Interviewer: How does an antibody grip a surface where greasy side chains sit among serines, charges and exposed backbone? The target is an HPr family phosphocarrier protein from Coprococcus, and the binder is an antibody Fv.

The target sequence: MQITEMKAKVNTMEDIKSLVAILNQFPGDVDVSSAQYVVDGKSILGVFSLDLEKPLTIKFHGEIPDDIDSKLAQYKC

The starting design: VH: QVQLQESGPGLVKPSQTLSLTCSFSGFSDDWGYYGIGWIRQPSGKGLEWLAYIEYSDSKVYNPSLKSRLTISKDTSKNQVSLKITSVTAADTAVYFCARVTFESADYWGQGTLVTVSS VL: DIQMTQSTSSLSASVGDRVTITCRASQRIGKFLAWYQQKPGKAVKLLIYYTSNLQSGVPSRFSGSGSGTDYTLTISSLQQEDFATYFCQQFRGGRYTFGQGTKLEIK

Predicted complex (target, then binder):
Amino acid sequence: MQITEMKAKVNTMEDIKSLVAILNQFPGDVDVSSAQYVVDGKSILGVFSLDLEKPLTIKFHGEIPDDIDSKLAQYKC
Amino acid sequence: QVQLQESGPGLVKPSQTLSLTCSFSGFSDDWGYYGIGWIRQPSGKGLEWLAYIEYSDSKVYNPSLKSRLTISKDTSKNQVSLKITSVTAADTAVYFCARVTFESADYWGQGTLVTVSS
Amino acid sequence: DIQMTQSTSSLSASVGDRVTITCRASQRIGKFLAWYQQKPGKAVKLLIYYTSNLQSGVPSRFSGSGSGTDYTLTISSLQQEDFATYFCQQFRGGRYTFGQGTKLEIK
């Protein structure tokens, strides 16, 4: 199974909502982590529960479609 | 006018499956950033979170109970259900459903008592 | 994973007293700490979210503070209706954890 990884930085509640909406468009599983916590990247409650002062690690189970990747560019760090 | 109400069997025999339903109203069609969660309280004891579910169908379970729990939703009926398999006396509690956010559980139902007894 | 400890299980006080209830997390949880009030036969009521924000309809005599691992709920002048059990709660890593509760009883 291919894992595609990126780092993302979110600064506002609206950034988080937008990021999770984009992650919900990905057809496979998505994990988002910060420190020791890993949550479902499609869970807005889960992502909000992470330490957001630090960059998030996002792991996609599969290749990221180009249209989704372009939407994620604004959050890459 | 957020409202939540639990319904359950009242009495369940050991080893059976406990099924609970939360009926809710006052949410937006997509629930916004809220979820529905289940919390229980054995008599004279503290609160124990069991699970929550989001509109996206994302589900999170208390890991100590995960093997026995199934949460599901029926958005057309504004209902969320919880099943607990293989019940014992330790599952006797008042069961609450609540609207949950990343900050809190801001509205709770009144609770429904479930007794596990032979 | 994260344990929430309310070291005092019950506490006696008189109307008019200033009451402080404490809650400690086993690791840092930031500001995502809530307080609840529970009375027999009533739905649980959210009092405080995000450590110090009052929920709508909650009297201003309730306040919350803390950071890192140590949090407090304060009732500045206790009223008859405030005798209840109080729980803290955290939400980190997609999981809710409650303290054991502190029962506030009339002296």

Designer: It has to cover the greasy parts while giving buried polar groups hydrogen-bond partners. Every structure and change in binding here is predicted, not measured. Numbering runs sequentially along each chain, and each variant is compared with the reference, the best design so far.

Interviewer: Does heavy-chain Glu54→Thr + light-chain Phe91→Thr make the binder stick better?

Designer: No, predicted binding is far worse. Glu54 hydrogen-bonds to target Ser43 and the backbone of Ile44 and Leu45, while Phe91 rests against target Leu45 and Ser49. Threonines may be too short for those jobs, but the variant yields no reliable structure.

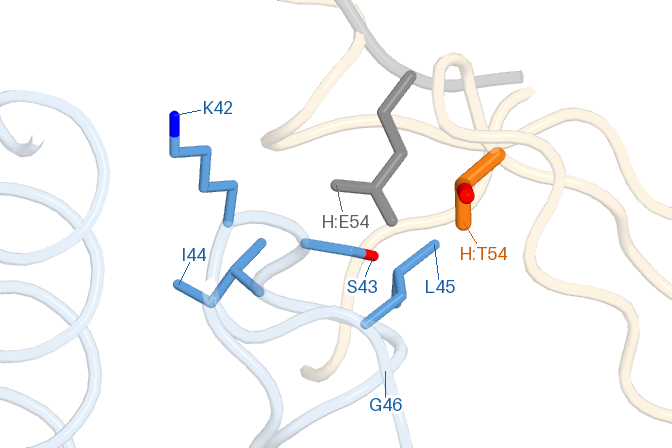
Heavy-chain Glu54→Thr, with the old side chain gray, the new one orange, and target residues including Ser43, Ile44 and Leu45 blue. Throughout, dashed lines are the polar contacts of just the one model drawn; the description keeps to bonds found in a majority of the models.

Interviewer: With heavy-chain Ser56→Asn, is binding tightened or loosened?

Designer: Seemingly neither, in the prediction. Serine only grazes target Asn24 and Lys42, whereas asparagine hydrogen-bonds to Asn24 and the Lys42 backbone. Those bonds may merely repay the cost of displacing water.

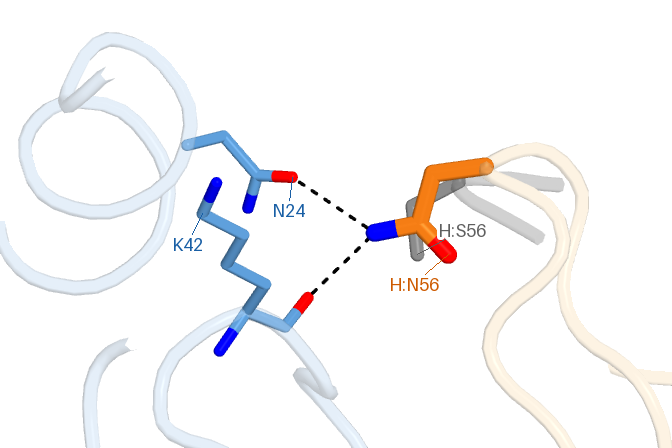
Heavy-chain Ser56→Asn beside target Asn24 and Lys42.

Interviewer: Should heavy-chain Ser56→Asp + light-chain Gly94→Ala be avoided?

Designer: Yes, computed binding drops sharply, with no dependable pose. The Gly94 backbone hydrogen-bonds to target Ser49, so an added methyl might distort that fit, though the new charge could also be responsible.

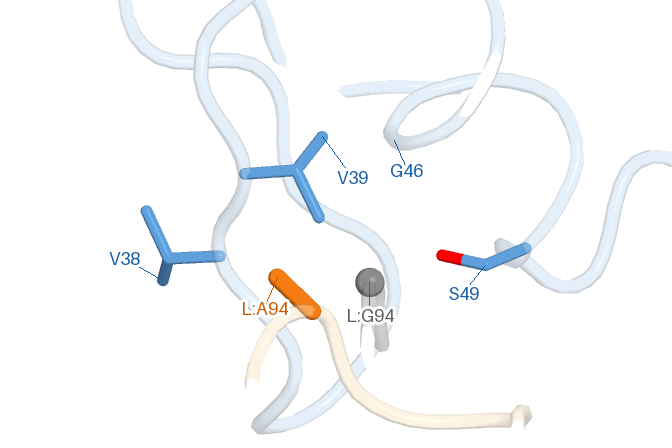
Light-chain Gly94→Ala near target Val39, Gly46 and Ser49.

Interviewer: Is heavy-chain Ser58→Val deleterious to binding?

Designer: No, it is predicted to be advantageous, and this becomes the reference. Valine gives up a hydrogen bond to target Asp40, keeps touching Ser43 and adds Lys42. Heavy-chain Tyr33 also meets target Lys17, while heavy-chain Val100 eases off Leu45. Packing apparently outweighs the lost bond.

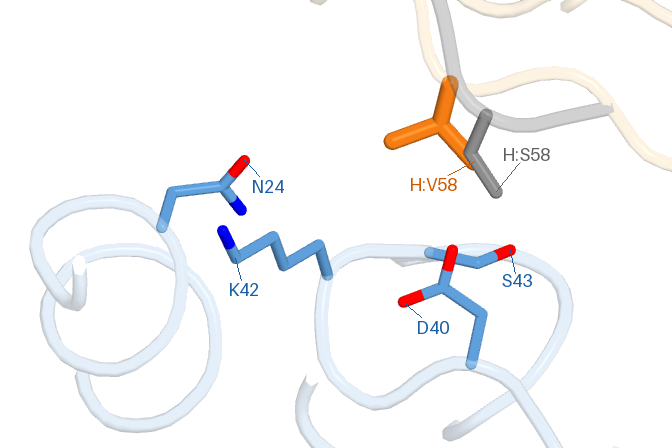
Heavy-chain Ser58→Val beside target Asp40, Lys42 and Ser43.

Interviewer: Does light-chain Arg28→Trp improve the grip?

Designer: No, modelled binding stays roughly where it is. Neither side chain holds a steady contact with the target, which probably explains the indifference.

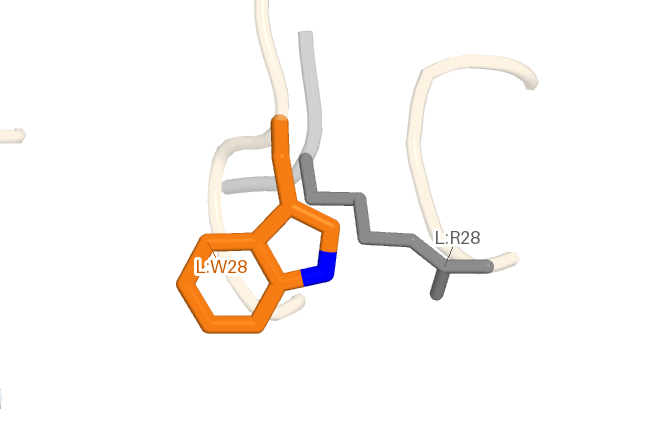
Light-chain Arg28→Trp, with no target residue close enough to draw.

Interviewer: Does heavy-chain Tyr52→Ser tighten or loosen binding?

Designer: It loosens it, by the look of the prediction. The ring lies against target Leu45, which serine cannot reach, and heavy-chain Glu54 loses its bond to that leucine's backbone. Tyrosine seems both to cover the leucine and to steady a neighbor.

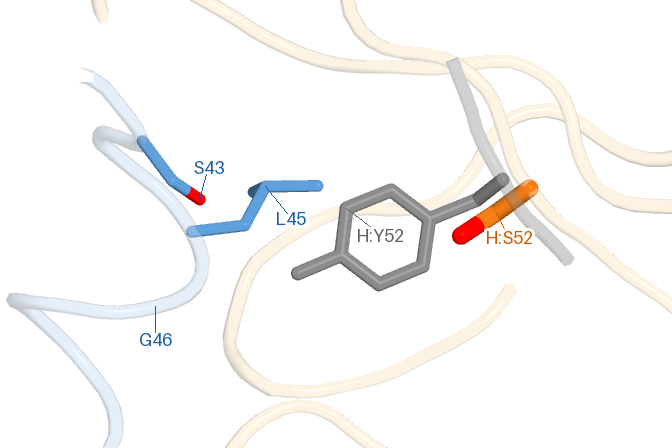
Heavy-chain Tyr52→Ser near target Ser43, Leu45 and Gly46.

Interviewer: Should I avoid heavy-chain Gly35→Ala + Val58→Ser?

Designer: Not necessarily; the pair is computed to be neutral. Serine trades contact with target Lys42 for the old Asp40 bond, alanine settles against target Leu45, and heavy-chain Asp30 gains a salt bridge to target Lys17. Those gains may offset losing valine. The reference keeps Gly35 and Val58.

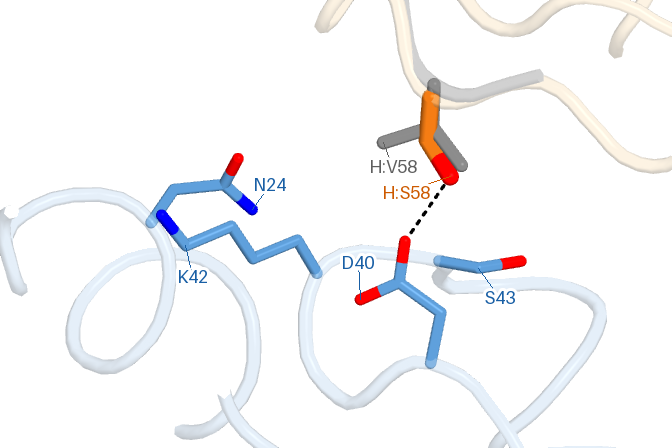
Heavy-chain Val58→Ser beside target Asp40, Lys42 and Ser43.

Interviewer: Is heavy-chain Glu54→Ala + light-chain Gly94→Asn deleterious?

Designer: Yes, severely so in the prediction, and no trustworthy pose emerges. Alanine cannot make glutamate's hydrogen bonds around target Ser43, and asparagine may disturb the backbone contact with target Ser49. Either could account for the loss.

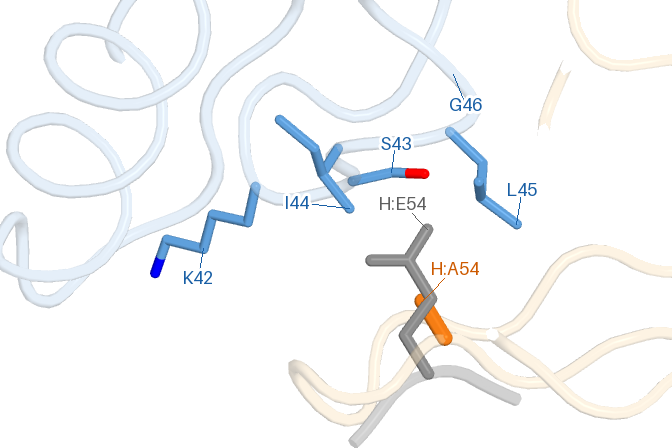
Heavy-chain Glu54→Ala, laid onto the reference pose, near target Ser43, Ile44 and Leu45.

Interviewer: Does heavy-chain Tyr33→Thr + Val100→Trp make it stick better?

Designer: No, expected binding is much worse. Tyr33 spans target Lys17, Ile44 and Phe48, while Val100 just brushes Leu45. Threonine would cover less and tryptophan might crowd the interface, but without a credible structure that remains inference.

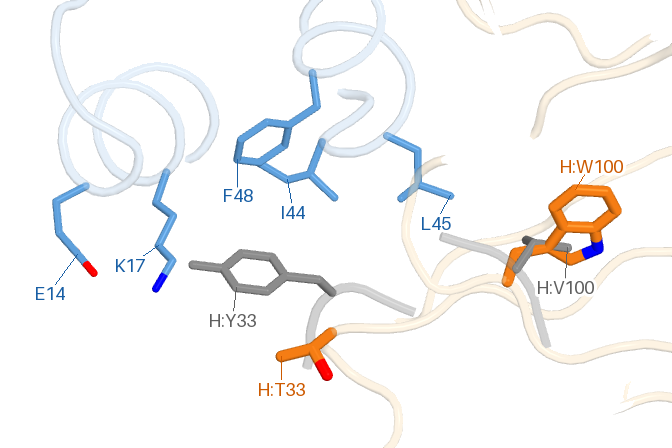
Heavy-chain Tyr33→Thr + Val100→Trp, laid onto the reference pose, near target Lys17, Ile44, Leu45 and Phe48.

Interviewer: With light-chain Gln27→Leu, is binding tighter or looser?

Designer: Apparently neither, as modelled. Glutamine hydrogen-bonds to target Gln36 and Tyr37, whereas leucine only skims Tyr37. Those bonds seem to be worth little, perhaps because water replaces them easily.

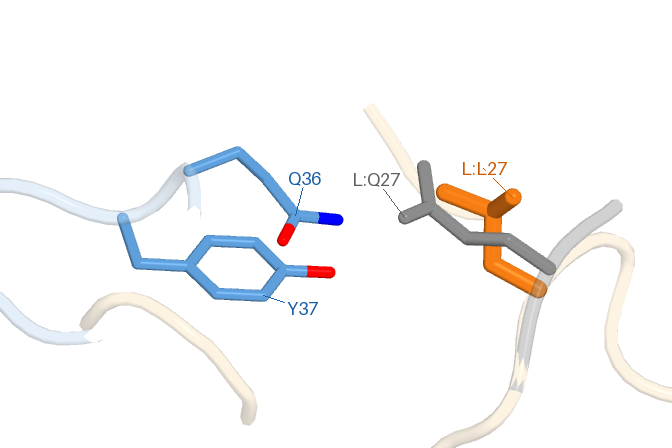
Light-chain Gln27→Leu beside target Gln36 and Tyr37.

Interviewer: Is heavy-chain Tyr33→Glu + Gly35→Leu one to avoid?

Designer: Yes, predicted binding falls steeply, leaving the pose uncertain. Glutamate could in principle pair with target Lys17, but the ring's packing is gone, and leucine may not fit where glycine sits near target Leu45.

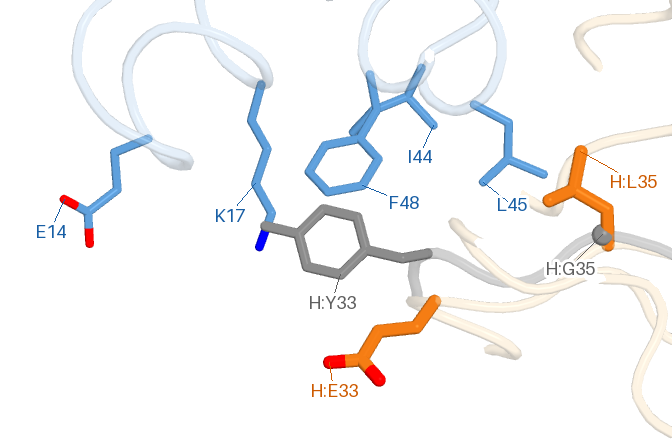
Heavy-chain Tyr33→Glu + Gly35→Leu near target Lys17, Ile44, Leu45 and Phe48.

Interviewer: Does heavy-chain Ser56→Asn + Val60→Thr harm binding?

Designer: No, it is computed to help, and both substitutions join Val58 in the reference. Asparagine again bonds to target Asn24 and the Lys42 backbone, where serine hardly reaches. Threonine loses valine's faint touch on target Ser43. Since Asn56 alone is neutral in the starting design, the gain may depend on Thr60 or Val58; the contacts do not explain how.

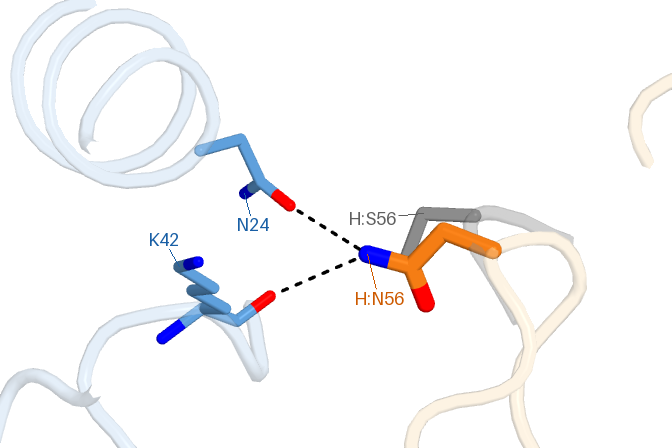
Heavy-chain Ser56→Asn beside target Asn24 and Lys42.

Interviewer: Does heavy-chain Tyr33→Asp + Phe102→Tyr make the binder hold better?

Designer: Yes, predicted binding improves, and both carry forward. Asp33 exchanges packing against target Lys17 and Ile44 for a salt bridge to Lys17. Tyr102 keeps the contact with target Phe48 and adds Leu45, while light-chain Arg92 gains a bond to the target Ser49 backbone. Charge pairing and wider ring coverage both plausibly help, though neither is tested alone.

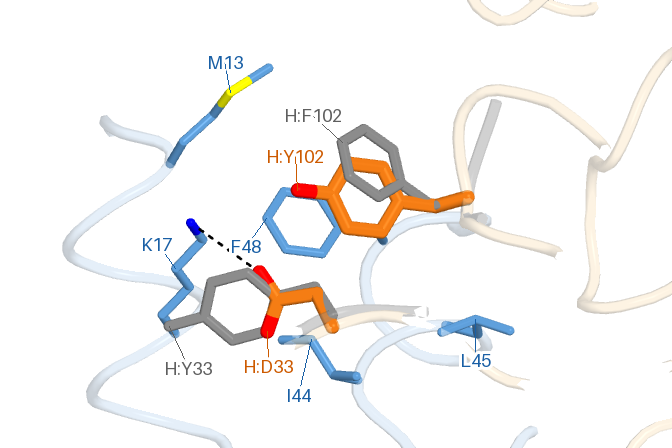
Heavy-chain Tyr33→Asp + Phe102→Tyr near target Lys17, Ile44, Leu45 and Phe48.

Interviewer: With light-chain Phe91→Tyr + Gly93→Glu, is binding tightened or loosened?

Designer: Greatly loosened, going by the prediction. Tyrosine keeps the ring's contacts and adds a bond to the target Leu45 backbone. However, Glu93 loses glycine's backbone-to-backbone bond with target Ser49 and leans on Tyr37, while light-chain Arg92 comes off target Tyr37 and Asp51. Glutamate may be disrupting the loop, although tyrosine could share the blame.

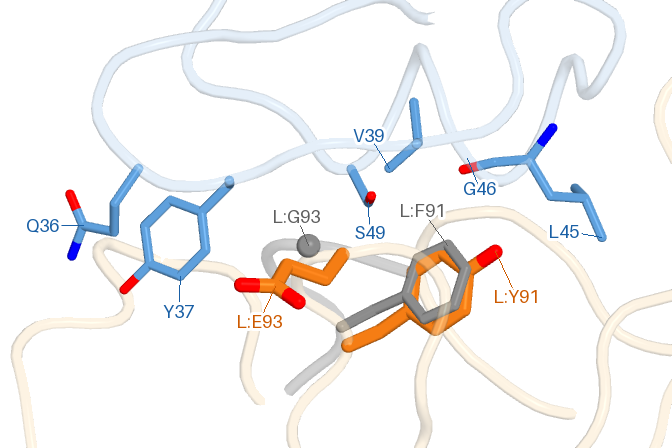
Light-chain Phe91→Tyr + Gly93→Glu near target Tyr37, Leu45 and Ser49.

Interviewer: Should heavy-chain Gly32→Ile + Gly35→Ala be avoided?

Designer: Yes, modelled binding drops a long way. Neither glycine steadily contacts the target, and their replacements only graze Ile44 and Leu45. Meanwhile heavy-chain Tyr102 leaves target Leu45, and light-chain Arg92 loses its bond to target Ser49. Ala35 is tolerated in its earlier pairing, so I suspect isoleucine, or the combination, reshapes the loop.

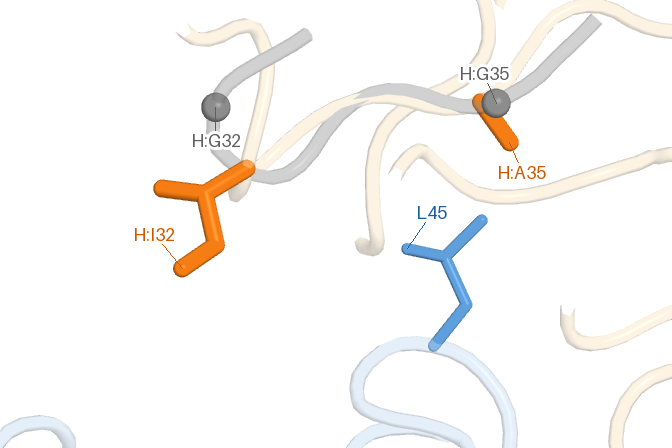
Heavy-chain Gly32→Ile + Gly35→Ala near target Leu45.

Interviewer: Which design comes out best overall?

Designer: The one carrying heavy-chain Tyr33→Asp + Ser56→Asn + Ser58→Val + Val60→Thr + Phe102→Tyr, with the light chain unchanged. It is predicted to bind far better than the start, through a confidently modelled interface.

Its sequence: VH: QVQLQESGPGLVKPSQTLSLTCSFSGFSDDWGDYGIGWIRQPSGKGLEWLAYIEYNDVKTYNPSLKSRLTISKDTSKNQVSLKITSVTAADTAVYFCARVTYESADYWGQGTLVTVSS VL: DIQMTQSTSSLSASVGDRVTITCRASQRIGKFLAWYQQKPGKAVKLLIYYTSNLQSGVPSRFSGSGSGTDYTLTISSLQQEDFATYFCQQFRGGRYTFGQGTKLEIK

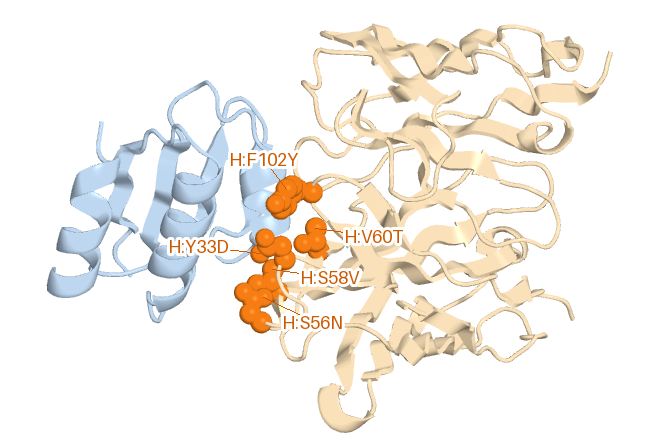
The final complex, with the target pale blue, the binder pale orange, and side chains that differ from the start as orange spheres.

Interviewer: So what does this target want from a binder?

Designer: The predictions favor aromatic rings around target Leu45, supplied by heavy-chain Tyr52 and Tyr102 and light-chain Phe91, with Tyr102 also covering target Phe48. Around that core, they favor heavy-chain side chains matched to their surroundings: Glu54 bonding to target Ser43 and the Ile44 backbone, Asp33 pairing with target Lys17, and nonpolar Val58 against target Lys42 and Ser43. Heavy-chain Asn56 offers an amide to target Asn24, though its benefit appears only alongside Val58 and Thr60. On the light chain, Arg92, Gly93 and Gly94 hold target Ser49 through hydrogen bonds involving backbone, while positions 27 and 28 tolerate the substitutions tried.

The predictions argue against shrinking heavy-chain Tyr52. Less certainly, because the evidence comes from paired substitutions, they also argue against shortening heavy-chain Glu54, putting bulky residues at heavy-chain positions 32, 35 or 100, and replacing the light-chain glycines that meet target Ser49.